User: I have a nanobody and its target, a cupin domain-containing protein from Actinomycetota; the sequence shown may be just one domain of it. Residues are numbered straight along each chain, not by an antibody scheme.
Target: MSYAKKNLNDVEDSAVKFGLTESQEARFARSEIGAEQTGMNYLKVKPSRKEAFAHRHETAEEVYLVLAGSGRVKLDDDLVDLAPFDLVRVGPGITRRFEAGPDGLDVLVFGPHVDGDADVVSGFWD
Starting design: EVQLVESGGGLVQPGGSLRLSCTASGMISSINVMGWYRQAPGNQRELAATISFVGNTIYADSVKGRFTISRDKNTVYLQMNSLKPEDTAVYYCHLEEIKDPSGISDYWGQGTQVTVSS

Co-folded model of the target and the binder:
């Protein structure tokens, strides 16, 4: 029988090593609990800041659950307001970037694990 | 599928210099951190230096001021100056990348020996 448990607060904030701490924290859970098929991370965008980069997926869908705070997500040309417990499904090909309101924005994001599926998009919602 | 190819190791006298390089090939996320870890005989592998895709650098205290890390796209360089016998180790290139919600993946090179001895 195989299972694992870890508190997300004990997961390393990857924003530190990647140099993104001015805008966010990011805690990637998959490898920390040995998940093979499910990707998951906890994204915390700091008050009034934008997520450090926009991205899109070639094949994977992502689902976002707002855990706390407020803000917006830009999805291609659309701006969508966010409140706690909102769910947002984002299909492949849609460029996305989050912006936090004055109290910050906490989002849990998950989807299938697909190697090499994401691209960073420059110049999106600068 | 990601491959890391290191070069530049060798034998050098104390006070000398070496320059390591590592080129990553394969399908690599643009969101990544590259660098070197080193392992001396009888010791655990330890961080030497890293540089992120935005240019953020981290150095171990033991190498600050003597080692300089830099990168050009998927090739990372470690300039090692004022080398000491304590720097003798196998230096492993390391890449960490953020893949979407699947998390961080990491990859290791085969290692290159650096020996500082008179």
């Amino acid at each position: 029988m195989s299972y694992a448990k870890k508190n997300l607060n004990d997961v390393e904030d990857s924003a530190v090593k990647f140099g993104l701490t001015e805008s966010q924290e990011a805690r990637f859970a998959r490898s920390e609990i040995g998940a093979e098929q499910t990707g998951m991370n906890y994204l915390k965008v700091k008050p009034s800041r934008k997520e450090a980069f926009a991205h899109r997926h070639e094949t994977a869908e992502e689902v976002y659950l707002v855990l706390a705070g407020s803000g917006r997500v830009k999805l291609d040309d659309d701006l969508v307001d966010l409140a706690p417990f909102d769910l947002v499904r984002v299909g492949p090909g849609i460029t996305r970037r989050f912006e936090a309101g004055p109290d910050g924005l906490d989002v849990l994001v998950f989807g299938p694990h697909v190697d090499g599926d994401a691209d960073v998009v420059s110049g999106f919602w600068d | 599928e990601v491959q890391l190819v290191e070069s530049g190791g060798g034998l050098v006298q104390p006070g000398g210099s070496l320059r390591l390089s590592c080129t990553a090939s394969g399908m690599i996320s643009s969101i990544n951190v590259m660098g070197w870890y080193r392992q001396a005989p009888g010791n655990q592998r330890e961080l030497a230096a890293t540089i992120s895709f935005v240019g953020n650098t981290i150095y171990a205290d033991s190498v600050k001021g003597r080692f300089t890390i830099s990168r050009d796209k998927n090739t990372v360089y470690l300039q090692m100056n004022s080398l000491k016998p304590e720097d003798t180790a196998v230096y492993y290139c390391h890449l960490e990348e953020i893949k979407d919600p699947s998390g961080i993946s990491d990859y290791w090179g085969q290692g290159t020996q650096v020996t500082v001895s008179s």
How does the starting design sit?

Expert: All three CDR loops take part. In CDR1, I31 touches the target's F18, F53 and V120, while V33 rests against K17 and F18. In CDR2, the side chains of S52 and N56 hydrogen-bond to the backbone of F18 and K17, the binder's own F53 meets the target's F18 and F53, and I58 touches K17. In CDR3, E96 forms a salt bridge with K17 and K99 one with D115, I98 and I104 reach F28, and P101 and S102 run along a strand region near M40 and H113. One oddity is D100, an acid close to the target's acidic E62. The structures are modelled, and every verdict on binding is a prediction resting on a computed score for the interface, not a measurement.

User: Start with V33L+S52R, one swap in CDR1 and one in CDR2. What happens?

Expert: This variant is much less likely to bind, by the model, so the working design stays. V33 touched K17 and F18, and S52 bonded to F18's backbone. The variant has no trustworthy placement, so its new contacts can't be read. Arginine is large and positive, and K17 is positive too, which may be part of the trouble, but the swaps came together.

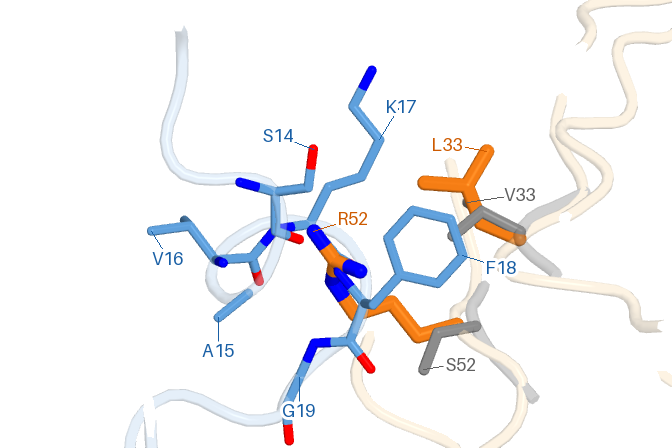
V33L and S52R, laid onto the earlier design's pose, near the target's K17, F18 and G19; old side chains are gray, new ones orange, target residues blue. Throughout, dashed lines are the polar contacts of just the one model drawn; the text follows the consensus of the predictions, so the two can differ.

User: Staying in CDR1, what about S30Y+V33D?

Expert: It is predicted to destabilize the complex severely, and the working design is unchanged. S30 only grazes V120, so little was at stake there. V33 is a greasy contact for F18, and an acid is a poor replacement beside an aromatic ring. That is a likely reason, though the model gives no dependable pose to confirm it.

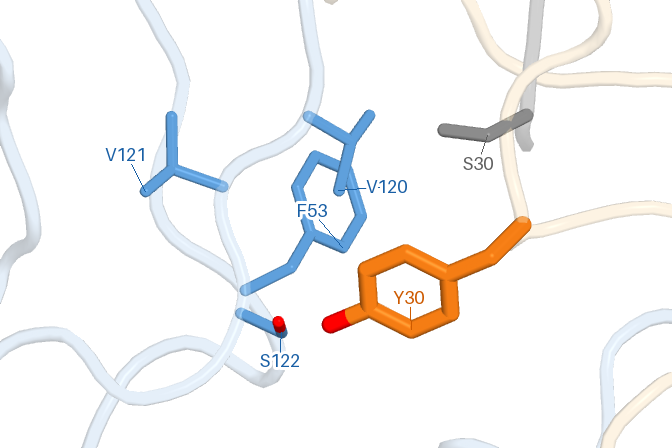
S30Y near the target's F53, V120 and V121.

User: Now S52Y in CDR2 plus D100N in CDR3. The second removes the charge facing E62.

Expert: By the model this variant is less likely to bind, and it isn't carried forward. Losing the acid beside E62 sounds helpful, but S52Y also replaces a small side chain that bonds to F18's backbone with a bulky one. The pose is too uncertain to say which swap does the harm.

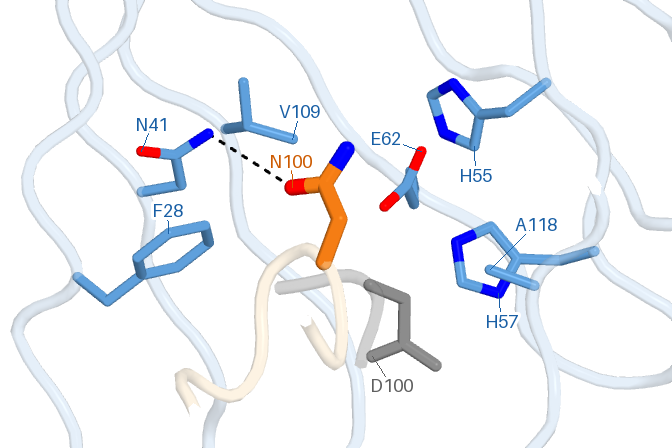
D100N near the target's H55, H57 and E62.

User: And I31S+V33I, both in CDR1?

Expert: The complex is predicted to be less stable, so the working design holds. I33 keeps V33's contacts with K17 and F18. S31, however, has only faint contact with F18 and F53 and none with V120, where I31 touched all three. A small polar side chain probably covers this greasy patch poorly. K99 and P101 also lose some contacts.

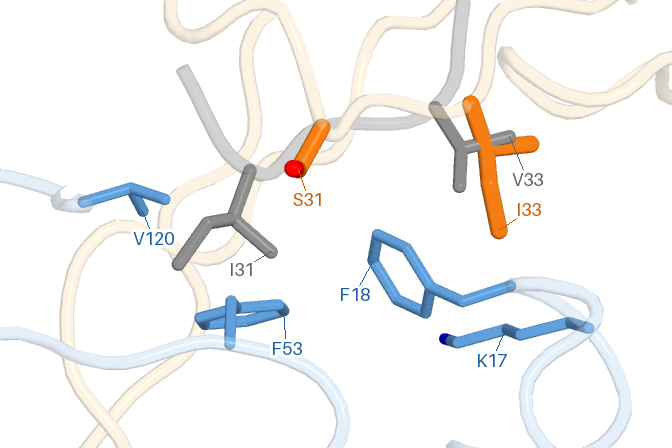
I31S and V33I near the target's K17, F18, F53 and V120.

User: Try F53L in CDR2 with S102I in CDR3.

Expert: This one is more likely to bind, by the model, and becomes the working design. The binder shifts in its pose. L53 has no lasting contact, and S102's hydrogen bonds to R30 and H113 are gone, as is K99's salt bridge with D115. In return, I102 lies against G39, M40, V109 and G111, and E96 now touches F18 as well. A greasy side chain plausibly suits that surface better than serine, though the pair isn't separated.

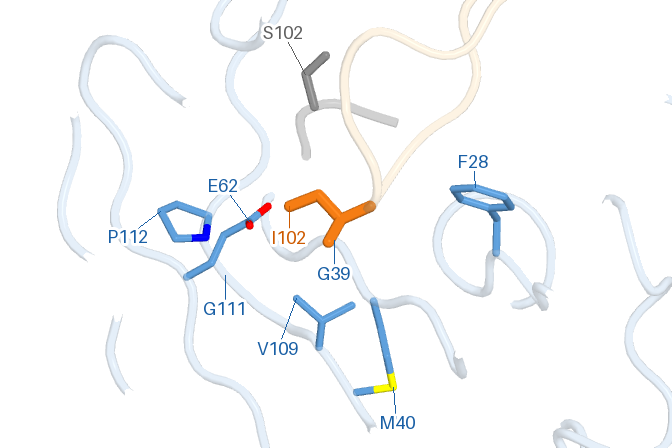
S102I near the target's M40, V109 and G111, with the old binder laid onto the new pose.

User: From there, I31L+N56L?

Expert: Less likely to bind, by the model; the working design stays. L31 keeps the target's F53 but loses V120. N56 had a side-chain hydrogen bond to V16's backbone and a contact with G19; L56 can't make that bond and only skims V16 and K17. Losing that polar link may matter, but so may the change at 31.

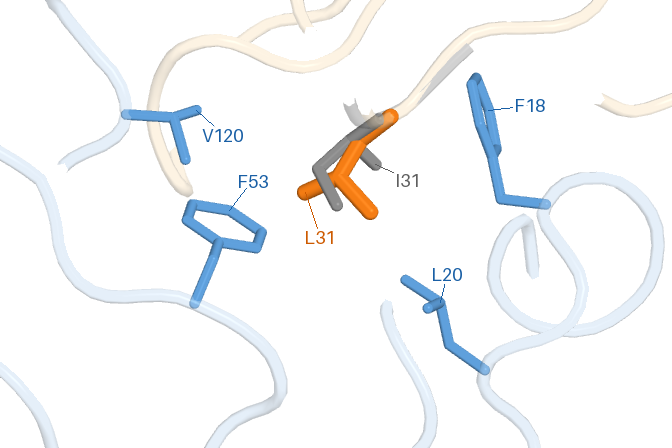
I31L near the target's F18, F53 and V120.

User: What about S29P in CDR1 and I98V in CDR3?

Expert: The pair is predicted to destabilize the complex, and it is set aside. V98 still reaches F18, F28 and F53, as I98 did. S29 had only a slight touch on V120, which P29 loses, and N56 lets go of G19. Valine's smaller size could leave the three rings less well covered, but the contacts don't really settle it.

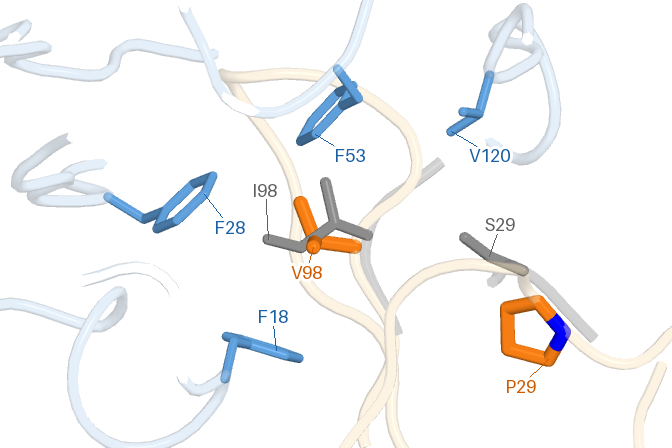
S29P and I98V near the target's F18, F28, F53 and V120.

User: Two small trims next: S30A in CDR1 and G103A in CDR3.

Expert: Predicted binding is about level, so the working design isn't replaced. S30's faint touch on V120 disappears, and A103 merely brushes F28, R30 and H113. Neither position carries much here, which fits a flat result.

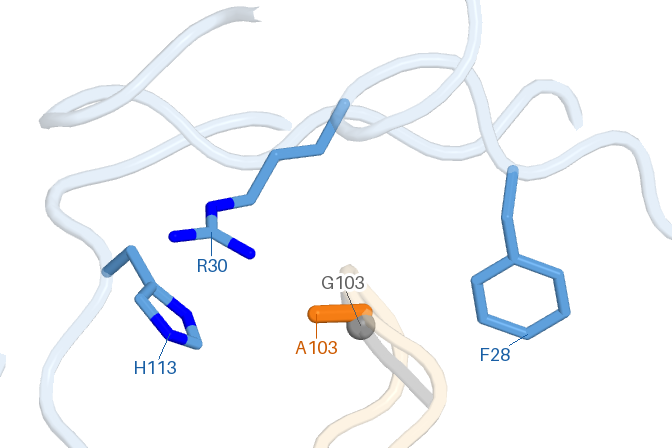
G103A near the target's F28, R30 and H113.

User: D100N again, this time with E96Y, also in CDR3?

Expert: It is much less likely to bind, by the model, and the working design stands. E96 pairs its negative charge with K17's positive one and also touches F18. Tyrosine can't supply that charge, which is a reasonable suspect. D100 touches A118 while sitting near E62, but with no reliable pose, the effect of N100 stays hidden.

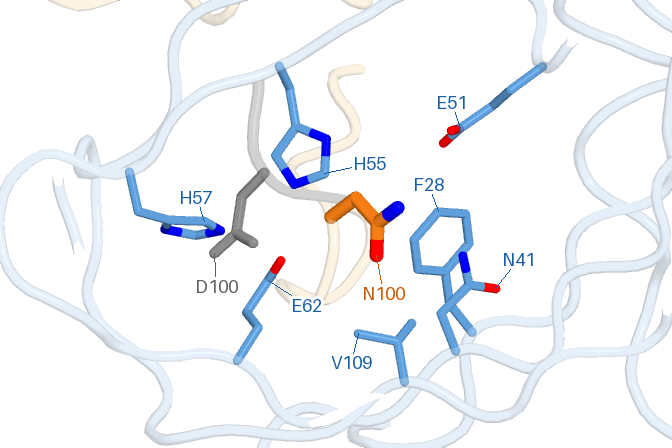
D100N near the target's H55, H57 and E62.

User: How about V33Y with K99L?

Expert: A large loss is predicted for the stability of the complex, so nothing is carried forward. Y33 still meets K17 and F18, yet E96 loses its packing against K17. Tyrosine's bulk may disturb its neighbours. K99 was only skimming A118, D119 and V120, and L99 keeps just a trace of A118.

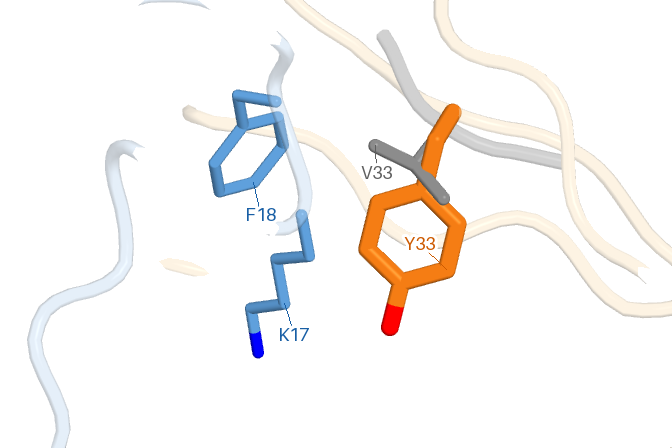
V33Y near the target's K17 and F18.

User: And V33K+S52G?

Expert: By the model, this variant is far less likely to bind; the working design remains. K33 would put a positive charge where V33 touched the positive K17, a likely clash of charges. G52 also gives up the side chain that rested on F18. No pose is firm enough to divide the blame.

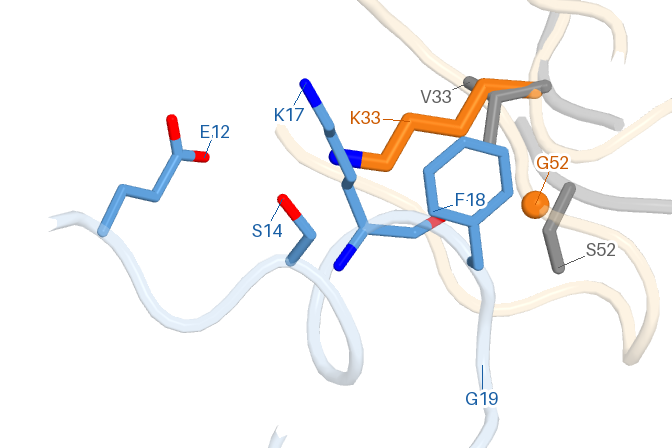
V33K and S52G, laid onto the earlier design's pose, near the target's K17, F18 and G19.

User: In CDR3, K99S+I104T?

Expert: No real change is predicted, so the working design keeps its place. S99 touches A118 as lightly as K99 did, and T104 still reaches F18 and F28. Threonine apparently keeps enough contact to stand in for isoleucine here.

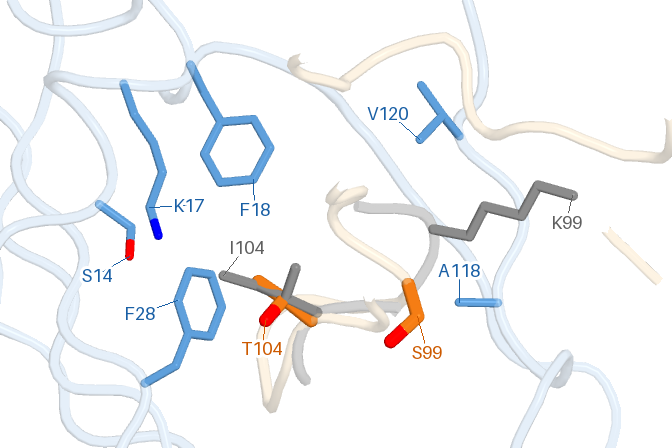
K99S and I104T near the target's F18, F28 and A118.

User: Then E97D+D100Y, two more in the same loop?

Expert: The complex is predicted to be strongly destabilized, and the variant is dropped. E97 has only a light touch on F18, and E97D keeps the charge, so the larger change is at 100. Tyrosine removes the acid near E62 but is far bulkier, and may not fit. That is only an inference, as the model finds no dependable pose.

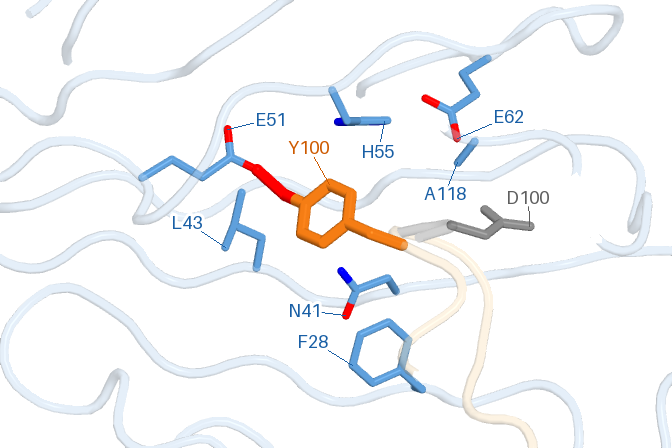
D100Y near the target's H55, E62 and A118.

User: Now the same position with a small residue, D100S, alongside P101A.

Expert: This is much more likely to bind, by the model, and it becomes the working design. S100 makes only light contacts, among them H55, H57 and E62, but the acid no longer faces E62. A101 keeps the backbone hydrogen bond to N41, adds one to H55, and touches Y64 and V109. A small, uncharged side chain at 100 probably helps, though P101A may deserve some or all of the credit.

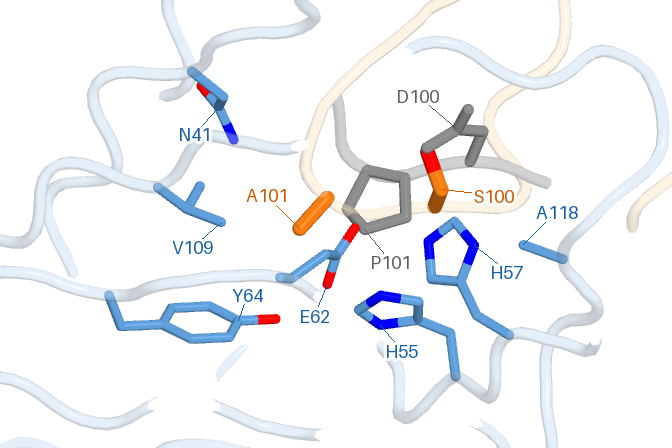
D100S and P101A near the target's N41, H55, E62 and Y64.

User: On that design, N56K in CDR2 and I104L in CDR3?

Expert: Predicted stability is about the same, so the working design stays. K56 loses the hydrogen bond to V16's backbone but touches G19. L104 holds F18 and F28 just as I104 did. S100 gains H55 and H57, while I102 loses a backbone bond with M40, so gains and losses may roughly cancel.

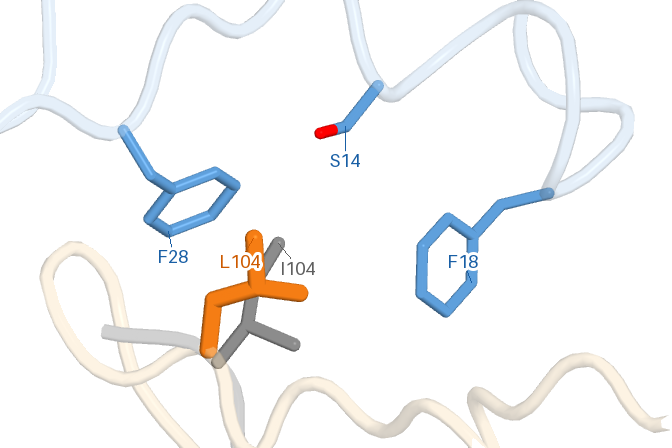
I104L near the target's S14, F18 and F28.

User: Next, K99T+G103I, still in CDR3?

Expert: The pair is predicted to stabilize the complex, and it is the new working design. T99 touches its surroundings only lightly, where K99 rested on A118. I103 covers H57 and H113, which G103 did not, and S100 now hydrogen-bonds to H57. The added greasy surface at 103 is the likelier help, but the swaps weren't tested apart.

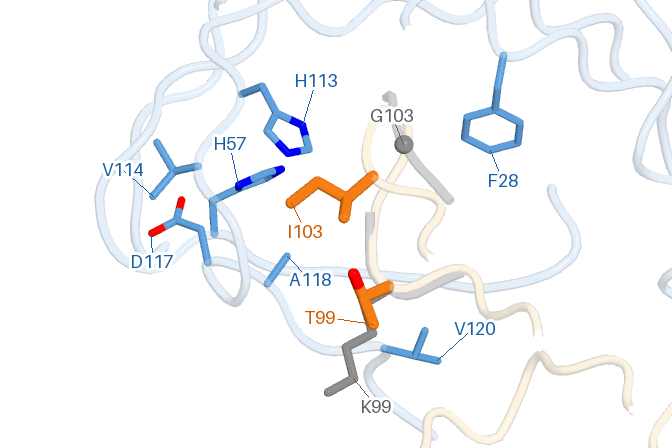
K99T and G103I near the target's H57, H113 and A118.

User: S52Y once more, now with E97I?

Expert: Far less likely to bind, by the model, so the working design is kept. Y52 leaves F18 and leans on K17 instead. Around it, N56 loses both V16 and G19, and I58 loses K17. Tyrosine's size probably pushes this edge out of place. E97's light touch on F18 goes too.

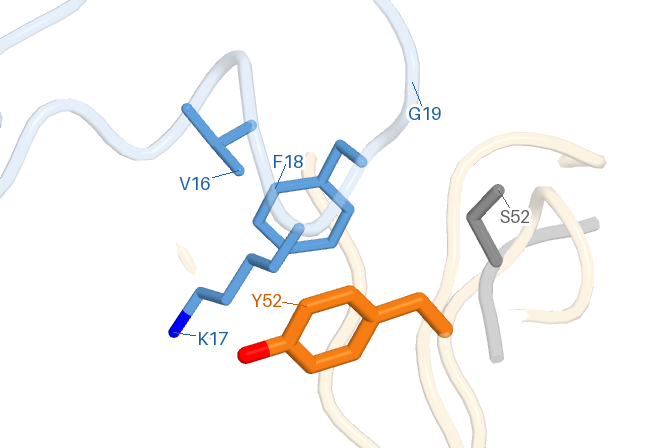
S52Y near the target's K17, F18 and G19.

User: And S30P in CDR1 with I104L in CDR3?

Expert: The model sees no meaningful difference, and the working design stays as it is. P30 makes a fuller contact with V120 than S30 did, and L104 again matches I104 on F18 and F28. The extra contact at V120 seems to add little.

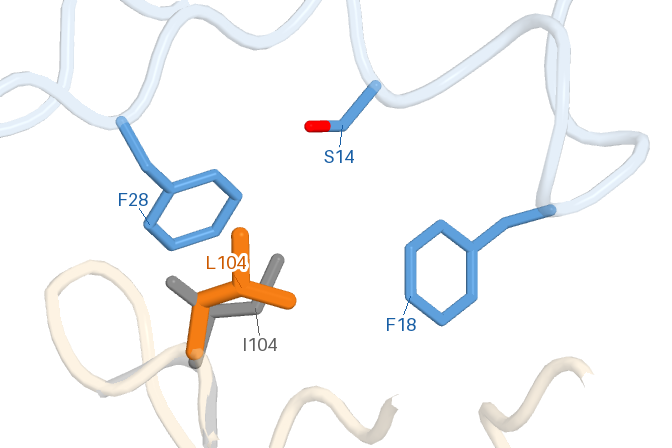
I104L near the target's S14, F18 and F28.

User: So which design comes out best, and what does it carry?

Expert: The best is the one with K99T+G103I, built on F53L+S102I and D100S+P101A. It is predicted to bind far better than the starting design, though whether it really binds is unknown.
Best design: EVQLVESGGGLVQPGGSLRLSCTASGMISSINVMGWYRQAPGNQRELAATISLVGNTIYADSVKGRFTISRDKNTVYLQMNSLKPEDTAVYYCHLEEITSAIIISDYWGQGTQVTVSS

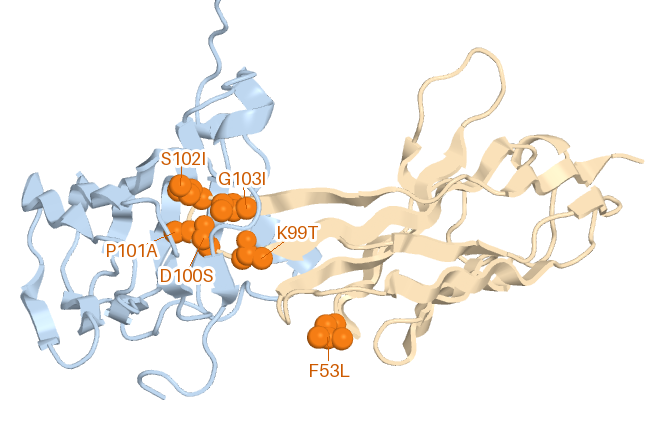
The whole modelled complex, target pale blue and binder pale orange, with the side chains that differ from the start as orange spheres.

User: What does this target want from a binder?

Expert: The predictions favor a greasy surface over F18, F28 and F53, framed by a few polar links. At 31, isoleucine is the best seen; serine and leucine both came in losing pairs. At 33, keep valine: leucine, isoleucine, tyrosine, aspartate and lysine all sat in losing variants, though never alone. I98 covers all three rings, and valine there came with a loss. Position 104 is more forgiving, since threonine and leucine both held level.

Near K17, the favored side chain at 96 is an acid, for the salt bridge. At 52, keep the small serine: arginine, glycine and tyrosine all appeared in losing pairs. N56 can bond to V16's backbone, but lysine there was tolerated.

Along the strands, the predictions favor isoleucine at 102, against M40 and V109, and at 103, against H57 and H113. At 100, beside E62, they favor small, uncharged serine with alanine at 101. Losing the charge may not be enough, since asparagine and tyrosine at 100 came in losing variants, each with another swap that could be to blame.

Avoid an acid facing E62, a positive charge next to K17, and bulk at 52. Positions 30 and 99 touch the target lightly, so they look like poor places to seek large gains.